The target is the small subunit of assimilatory nitrite reductase [NAD(P)H] from Pseudomonadota.

Target sequence: MSTSHWTPVCTQSEIPALGARRVRRPDGVDIALFRTASDRIYALLDRCPHKGGPLSQGIVFGESVACPLHNWTIRLDDGRAQAPDEGCTPAFAVKVEGEQVYLRSDQLHASITEMHAAHCDGAACASAD

Starting antibody Fv, numbered sequentially along each chain: VH: QVHLVQSGAEVKEPGSSVTVSCKASGGIDSIDQISWVRQAPGQGLEWMGGIGDYPAFTTSAQRFQGRVTFTADESTTTVYMDLSSLRSDDTAVYYCAREEFLVSPKSEIRLTIIILSWGQGTLVTVSS VL: EIVMTQSPATLSLSSGERATLSCRASRSIGKALAWYQQKPGQAPRLLIYDASHRATGFSARFAGSGSGTEFTLTISSLQSEDSAIYYCQQTKSFSHLTFGQGTKVEIK

Folding the sequences together gives this model.
């Protein structure tokens, strides 16, 4: 059994409370880092499953984000839309140690298609734990 | 820091195969994102491919597809490059290297891929 | 495939002069560009990443710039220890990283 490597991406204070910060990727859709009122940090692909709206511009409330285009509620922990809405956007594993926020390095290497297939398409999803 | 140690030099006949090993140590618990780059005498650097682990996969440059295989032994933190059907223009120094993401510290957070840790290189000579 | 083209092939300059090395990508790669320094008998060493960020251990004399398809490495006051071959590398395509052919920098 092996442990995954973690990429440091920013400090917690660089993510606005009840807001988001984007992490740019060189060949892919960006990642949105979210910070809740309780200072929990989550990471989703910065694309709403409905029509691709940037979730980083949505309204963060509780443990969810409302998509800016049509107010779909997307769960921050797994990227799934709450009923009655449907859809999923990939979630990225997050680790926080002190002020440092990390993303799992192997997930950053995967293509969007690979992440979506592994996380959202009904194949065995690799949980981030 | 990650330290990569490669197997020793090889002299091979045309048509044969070679295996180069690359052992990782120094604060690494798993083998992820090891790439292979070769350099023929007097020539530049040529990326050959690599091994990743989410989802588990290998990639190779098109010119080596069908001839190169990358494998890993996590129990020894060692990766292997197997190159088959050797010919004289495969004579080169072969490097293993670890790909990593770095974050640009500018106003936007940008991920980039770099090769930070390099093995010492393994000379493979294909004699006729 | 993204082809990286470097120029000149060789740059011979006196100590203290300004060296300018060029790297061109066959299509836009944004800022996904790294530079490496390689001295004889050694593995390459990361010099610049994300087009303009200097790796630790390199003097501020080294500066990278550019985006899209055109990139430049500048050495503002050439020192004898800077004699090496410099390679650019695109990092936009995760599954197919490519290097330029290199620019050799020599001190007269």
């Amino acid at each position: 059994m092996s442990t995954s490597h973690w990429t440091p991406v920013c400090t917690q204070s660089e993510i606005p409370a009840l807001g988001a910060r984007r992490v740019r990727r060189p060949d892919g859709v960006d990642i949105a880092l979210f910070r809740t009122a309780s200072d929990r940090i989550y990471a989703l692909l910065d694309r709403c499953p409905h029509k691709g709206g940037p979730l980083s511009q949505g309204i963060v409330f509780g443990e969810s984000v409302a998509c800016p285009l049509h107010n779909w509620t997307i769960r921050l922990d797994d990227g799934r839309a709450q009923a009655p809405d449907e859809g999923c956007t990939p979630a990225f594993a997050v680790k926080v140690e002190g002020e440092q926020v990390y993303l799992r390095s192997d997930q950053l290497h995967a293509s969007i298609t690979e992440m979506h297939a592994a996380h959202c398409d009904g194949a065995a999803c690799a949980s981030a734990d | 820091q990650v330290h990569l140690v490669q197997s020793g030099a090889e002299v091979k006949e045309p048509g044969s195969s070679v295996t180069v090993s690359c052992k990782a140590s120094g604060g690494i618990d798993s083998i992820d994102q090891i790439s292979w780059v070769r350099q023929a005498p007097g020539q530049g650097l040529e990326w050959m491919g690599g091994i990743g682990d989410y989802p588990a996969f290998t990639t190779s440059a098109q010119r080596f597809q069908g001839r190169v295989t990358f494998t890993a032994d996590e129990s020894t933190t060692t990766v292997y490059m197997d190159l088959s059907s050797l010919r004289s223009d495969d004579t080169a120094v072969y490097y293993c290297a670890r790909e990593e993401f770095l974050v640009s510290p500018k106003s936007e957070i940008r991920l980039t891929i770099i090769i930070l840790s390099w093995g010492q290189g393994t000379l493979v000579t294909v004699s006729s | 495939e993204i082809v990286m083209t470097q120029s000149p092939a060789t740059l011979s300059l006196s100590s203290g002069e300004r060296a300018t090395l060029s790297c061109r990508a066959s299509r836009s790669i944004g800022k996904a560009l790294a530079w490496y320094q390689q001295k004889p008998g050694q593995a390459p060493r990361l010099l610049i990443y994300d087009a303009s960020h200097r790796a630790t251990g390199f003097s501020a004399r080294f500066a990278g710039s550019g985006s899209g398809t055109e990139f430049t490495l500048t050495i503002s006051s050439l020192q004898s220890e800077d004699s090496a071959i410099y390679y650019c590398q695109q990092t936009k395509s995760f599954s197919h990283l490519t290097f330029g052919q290199g620019t050799k920098v020599e001190i007269k």

Nothing here is measured; all structures and binding effects are predicted.

Is the variant with heavy-chain G52->R and F57->T predicted to bind the target more strongly? Yes, it appears to. In CDR-H2, G52 has no steady contact, whereas arginine forms a salt bridge with target E114 and a hydrogen bond to the backbone of target H109. These probably outweigh a lost bond between heavy-chain Q33 and that histidine. Neither residue at position 57 holds a contact, though the mutations are not tested separately. Both enter the parent sequence, the best design so far.

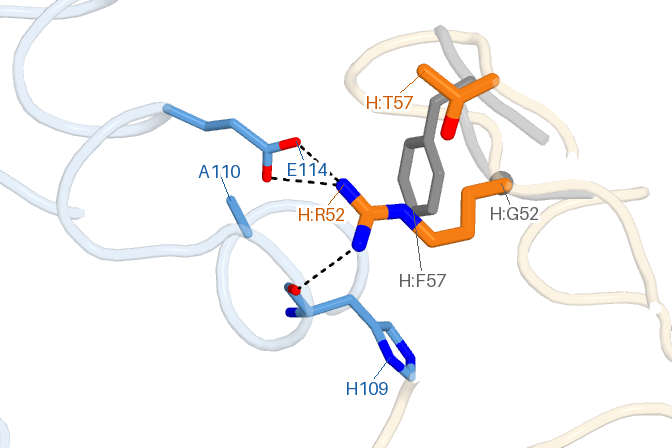
Heavy-chain G52->R and F57->T near target H109, A110 and E114, with old side chains gray, new ones orange and target residues blue. Here and below, any dashes link polar atoms that lie close in one sampled model; some don't hold up in repeat predictions, and the text doesn't count them.

Could you let me know whether heavy-chain S107->A with E108->L is likely to hurt the interaction? Yes, it is predicted to, so the parent sequence stays. In CDR-H3, alanine keeps the serine's backbone hydrogen bond to target R21. Leucine still lies against target R24 but cannot form the glutamate's salt bridge, so the missing charge may contribute.

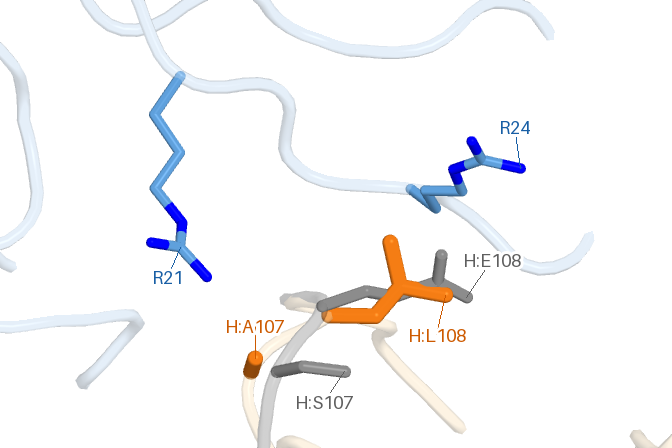
Heavy-chain S107->A and E108->L with target R21 and R24.

Should I prioritize heavy-chain D32->Y with F101->Q? No, set it aside; predicted binding falls sharply. Tyrosine gives up the contact of D32, in CDR-H1, with target D106. In CDR-H3, glutamine still meets target L108 and H109 and adds a hydrogen bond to the histidine. An amide is plausibly a poor substitute for an aromatic ring against this partly hydrophobic helix surface.

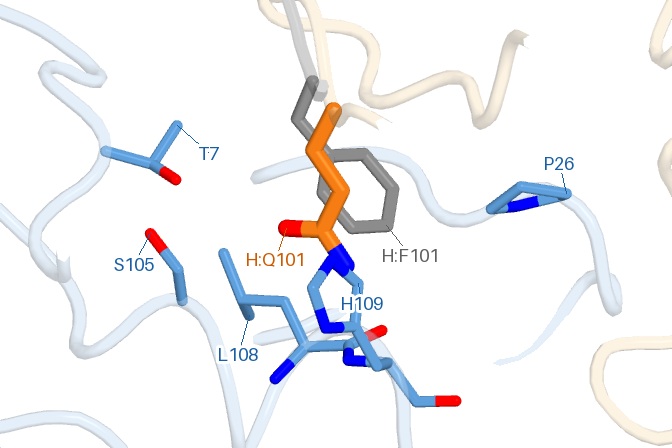
Heavy-chain F101->Q with target T7, L108 and H109.

Might heavy-chain I28->S with P55->Y make this a weaker binder? Not weaker, just about equivalent in prediction, and neither mutation is kept. Serine grazes target T3 and H5, where isoleucine had no steady contact. P55 touches only target E114, while tyrosine also covers A110, M115 and A118 and hydrogen-bonds to the E114 backbone. The contacts do not explain why this broader footprint brings no gain.

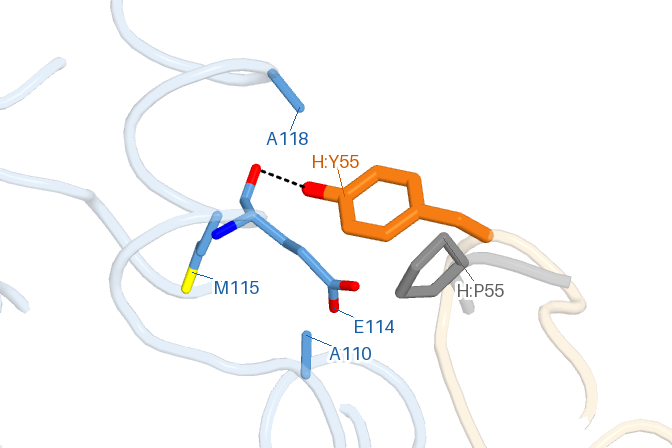
Heavy-chain P55->Y with target A110, E114, M115 and A118.

Is the heavy-chain Y54->K and F101->V variant predicted to bind more strongly? No, it appears to bind more weakly and is dropped. Y54 in CDR-H2 spreads across target D106, Q107, A110, M115 and A118. Lysine only brushes D106, despite their opposite charges, and heavy-chain P55 loses target E114. Valine still reaches target L108 and H109, with a smaller side chain. Losing either ring could account for the decline.

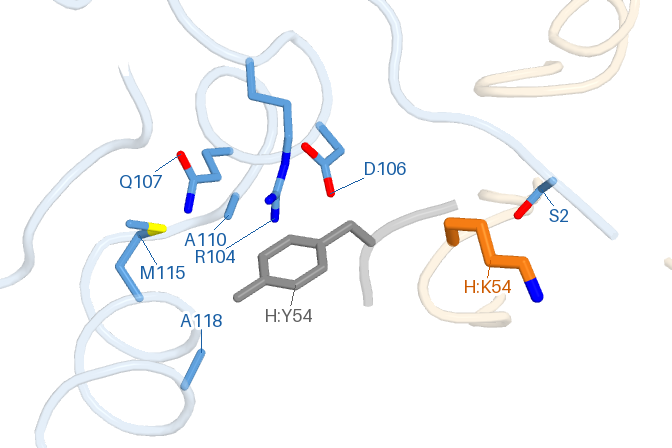
Heavy-chain Y54->K with target D106, Q107, A110, M115 and A118.

Would you tell me whether heavy-chain S30->H with Q33->N is likely to hurt the interaction? Yes, the prediction is that it does, and the parent sequence stands. In CDR-H1, histidine rests on target T3, replacing the serine's faint contacts with S2, S4 and H5. Asparagine stays against target H109 and adds a hydrogen bond to it, while heavy-chain D32 gains one to target H5. These apparent gains leave the decline unexplained.

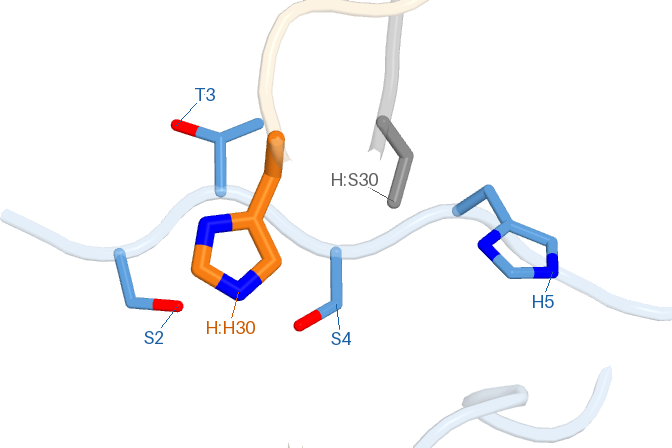
Heavy-chain S30->H with target S2, T3, S4 and H5.

Should heavy-chain S107->E with L111->S be a priority? No; predicted binding drops steeply, and the complex cannot be modelled reliably. In the parent sequence, S107 bonds through its backbone to target R21, while L111 nestles against target V23 and L108 and pairs its backbone with R24. A small polar serine would leave that hydrophobic patch poorly covered, although the new glutamate may share the blame.

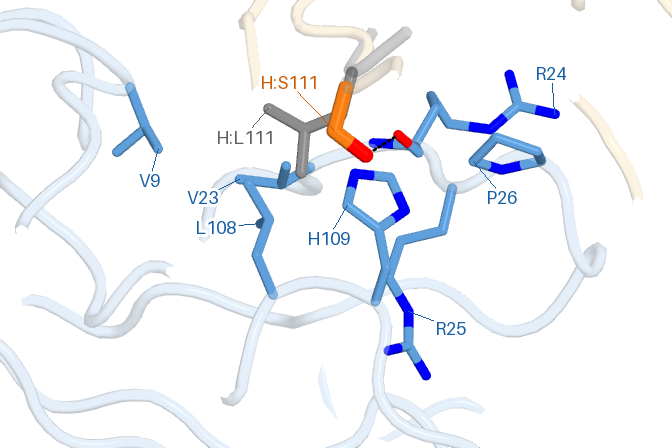
Heavy-chain L111->S with target V23, R24 and L108.

I was wondering whether heavy-chain F101->L with E108->W weakens the binder. Yes, it is predicted to be much weaker and is discarded. Leucine retains the phenylalanine's contacts with target L108 and H109. Tryptophan lies on target R22, abandoning the glutamate's packing and salt bridge with R24, and heavy-chain V103 loses target V9. New contacts with target H5, D27 and A110 apparently cannot offset this disturbance of CDR-H3.

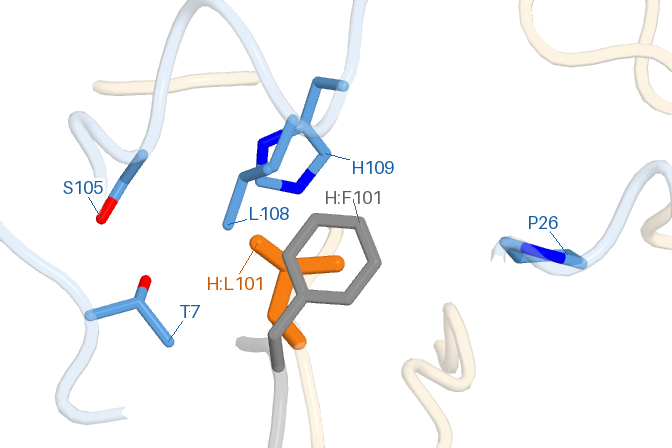
Heavy-chain F101->L with target T7, L108 and H109.

Is the variant with heavy-chain P55->R and light-chain K92->M predicted to bind more strongly? No, it appears comparable, so the parent sequence is unchanged. Arginine loses the proline's contact with target E114 and forms no salt bridge. In CDR-L3, methionine trades the lysine's hydrogen bond to the target P26 backbone for packing on that proline. Light-chain A32 also gains P26, while heavy-chain Q33 and light-chain F94 lose target H109. Both mutated positions seem tolerant.

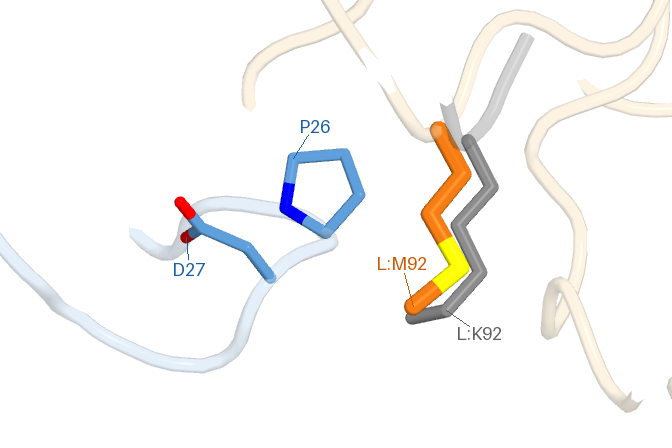
Light-chain K92->M with target P26 and D27.

Could you say whether heavy-chain R98->Q with I109->S is likely to hurt the interaction? No, predicted binding stays about the same, and neither is adopted. Glutamine loses only a glancing contact with target H5. Serine gives up the isoleucine's packing on target V9, C10, R21 and V23, but keeps its backbone hydrogen bond with R24. The salt bridge from heavy-chain E108 disappears too, so it cannot be indispensable. Backbone pairing may be what holds this stretch in place.

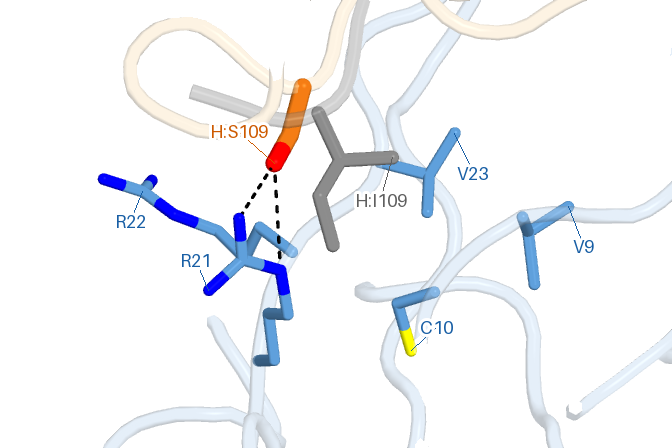
Heavy-chain I109->S with target V9, C10, R21 and V23.

Should I prioritize heavy-chain V103->Y with light-chain K92->W? No, pass over it; predicted binding falls greatly, and no trustworthy binding arrangement emerges. In the parent sequence, V103 sits against target V9 and K92 bonds to the target P26 backbone. Either bulky ring might crowd its site, but their effects cannot be separated.

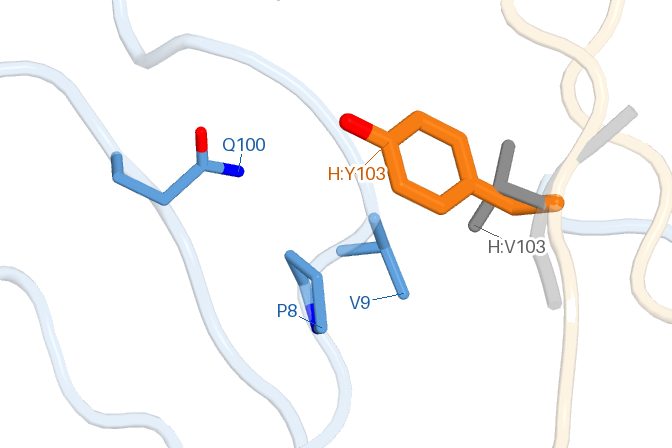
Heavy-chain V103->Y with target P8, V9 and Q100.

Might heavy-chain D29->S with L111->G make this a weaker binder? Yes, far weaker by prediction, with its placement on the target uncertain, so it is dropped. D29 has no steady contact to lose. Glycine removes the side chain covering target V23 and L108 and may loosen the backbone that pairs with R24. Together with the earlier serine variant, this suggests that the leucine matters.

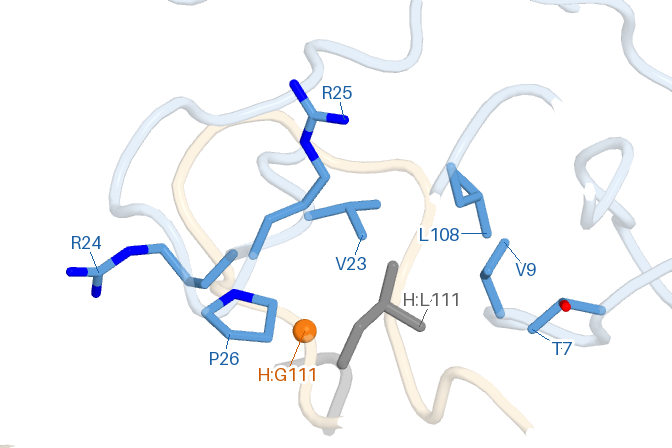
Heavy-chain L111->G, laid onto the earlier design's pose, with target V23, R24 and L108.

Is the heavy-chain F101->R and I109->A variant predicted to bind more strongly? No, it appears much weaker, yields no dependable model of the complex and is rejected. Alanine shortens the side chain facing target V9, C10, R21 and V23, but serine was tolerated there. Suspicion therefore falls more on arginine, which puts a charge where phenylalanine meets target L108 and H109.

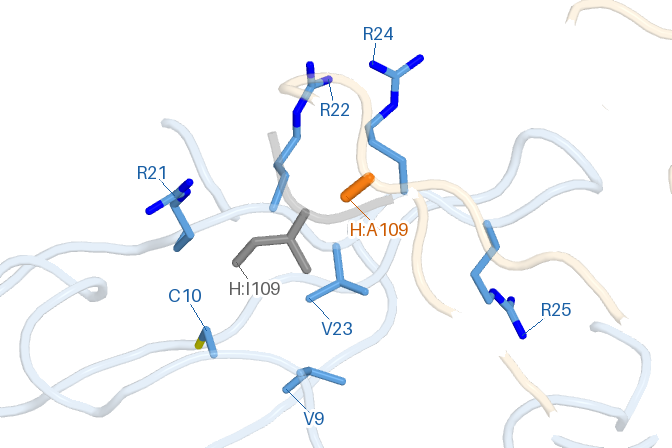
Heavy-chain I109->A, laid onto the earlier design's pose, with target V9, C10, R21 and V23.

Could you let me know whether heavy-chain D53->Q with V103->A is likely to hurt the interaction? No, it is predicted to stay much the same, and the parent sequence is retained. Glutamine removes a negative charge near target D106 but makes no steady contact. Alanine, like valine, touches target V9. Both changes may be minor, or relief of repulsion may balance reduced packing.

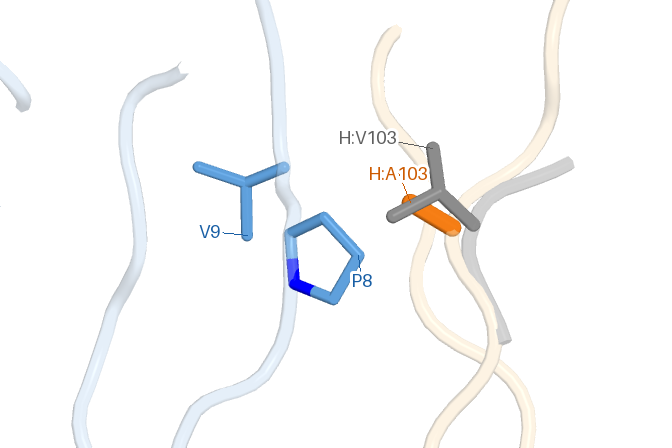
Heavy-chain V103->A with target P8 and V9.

Should I prioritize heavy-chain S107->N with I109->L? Yes; predicted binding rises, and both mutations join the parent sequence. Asparagine preserves the backbone hydrogen bond to target R21. Leucine keeps the isoleucine's backbone pairing with target R24 and its packing on C10, R21 and V23, but leaves V9, while heavy-chain L111 loses V23. The contacts do not explain the gain; the loop may simply sit more comfortably along the target strand.

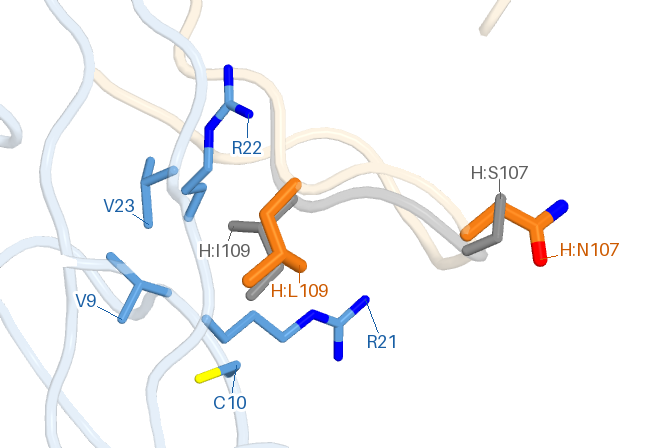
Heavy-chain S107->N and I109->L with target V9, C10, R21 and V23.

I was wondering whether heavy-chain V103->A with E108->L weakens the binder. Yes, it is predicted to be far weaker, cannot be placed on the target with confidence and is not kept. V103 contacts target V9, while E108 now only skims target R24. Alanine was tolerated in an earlier background, whereas every variant replacing E108 has fared worse. That points to the glutamate, perhaps for its general charge near the target's arginines, though the mutations may compound each other.

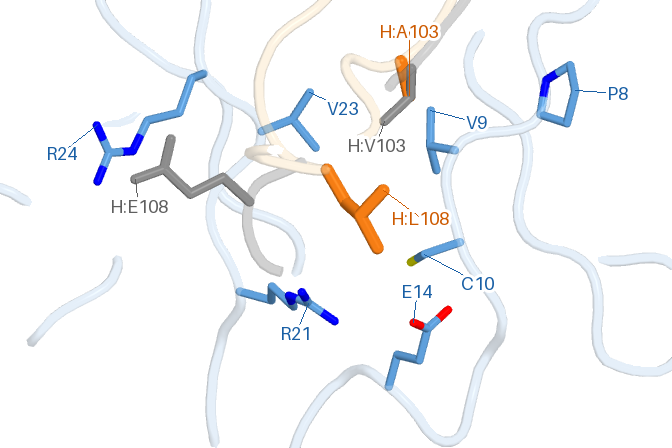
Heavy-chain V103->A and E108->L, laid onto the earlier design's pose, with target V9, R21 and R24.

The best design carries heavy-chain G52->R, F57->T, S107->N and I109->L. It is predicted to bind far better than the starting antibody, with a confidently modelled interface.

Its sequence is: VH: QVHLVQSGAEVKEPGSSVTVSCKASGGIDSIDQISWVRQAPGQGLEWMGGIRDYPATTTSAQRFQGRVTFTADESTTTVYMDLSSLRSDDTAVYYCAREEFLVSPKNELRLTIIILSWGQGTLVTVSS VL: EIVMTQSPATLSLSSGERATLSCRASRSIGKALAWYQQKPGQAPRLLIYDASHRATGFSARFAGSGSGTEFTLTISSLQSEDSAIYYCQQTKSFSHLTFGQGTKVEIK

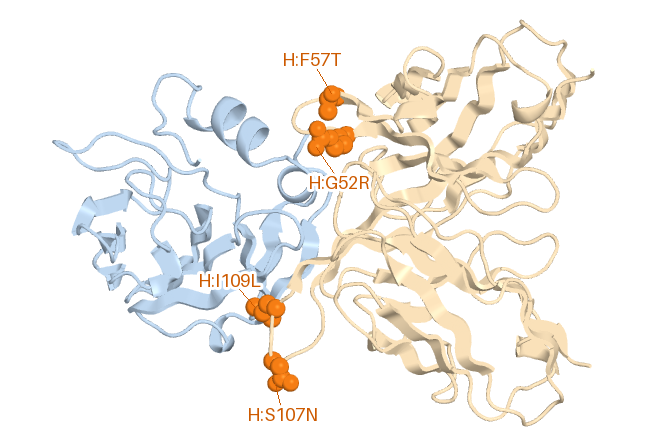
The whole final complex, with the target pale blue, the binder pale orange and side chains that differ from the start as orange spheres.

The predictions favor a CDR-H3 that forms backbone hydrogen bonds with target R21 and R24, with asparagine at heavy-chain 107, leucine at 109 and 111, and glutamate at 108. Against the target's helices, they favor aromatic rings at heavy-chain 101, covering target L108 and H109, and at 54, covering D106, Q107 and A110. They also favor arginine at heavy-chain 52, reaching target H109 and E114. Compact heavy-chain V103 suits target V9, and light-chain K92 and F94 meet target P26.

Changes to avoid, on these predictions, are shrinking heavy-chain L111, replacing either heavy-chain ring, making heavy-chain 108 hydrophobic, and adding bulk at heavy-chain 103 and light-chain 92 together. Extra contacts around heavy-chain 30 and 55 bring no predicted benefit. Because every variant pairs two mutations, these preferences for individual positions remain inferences.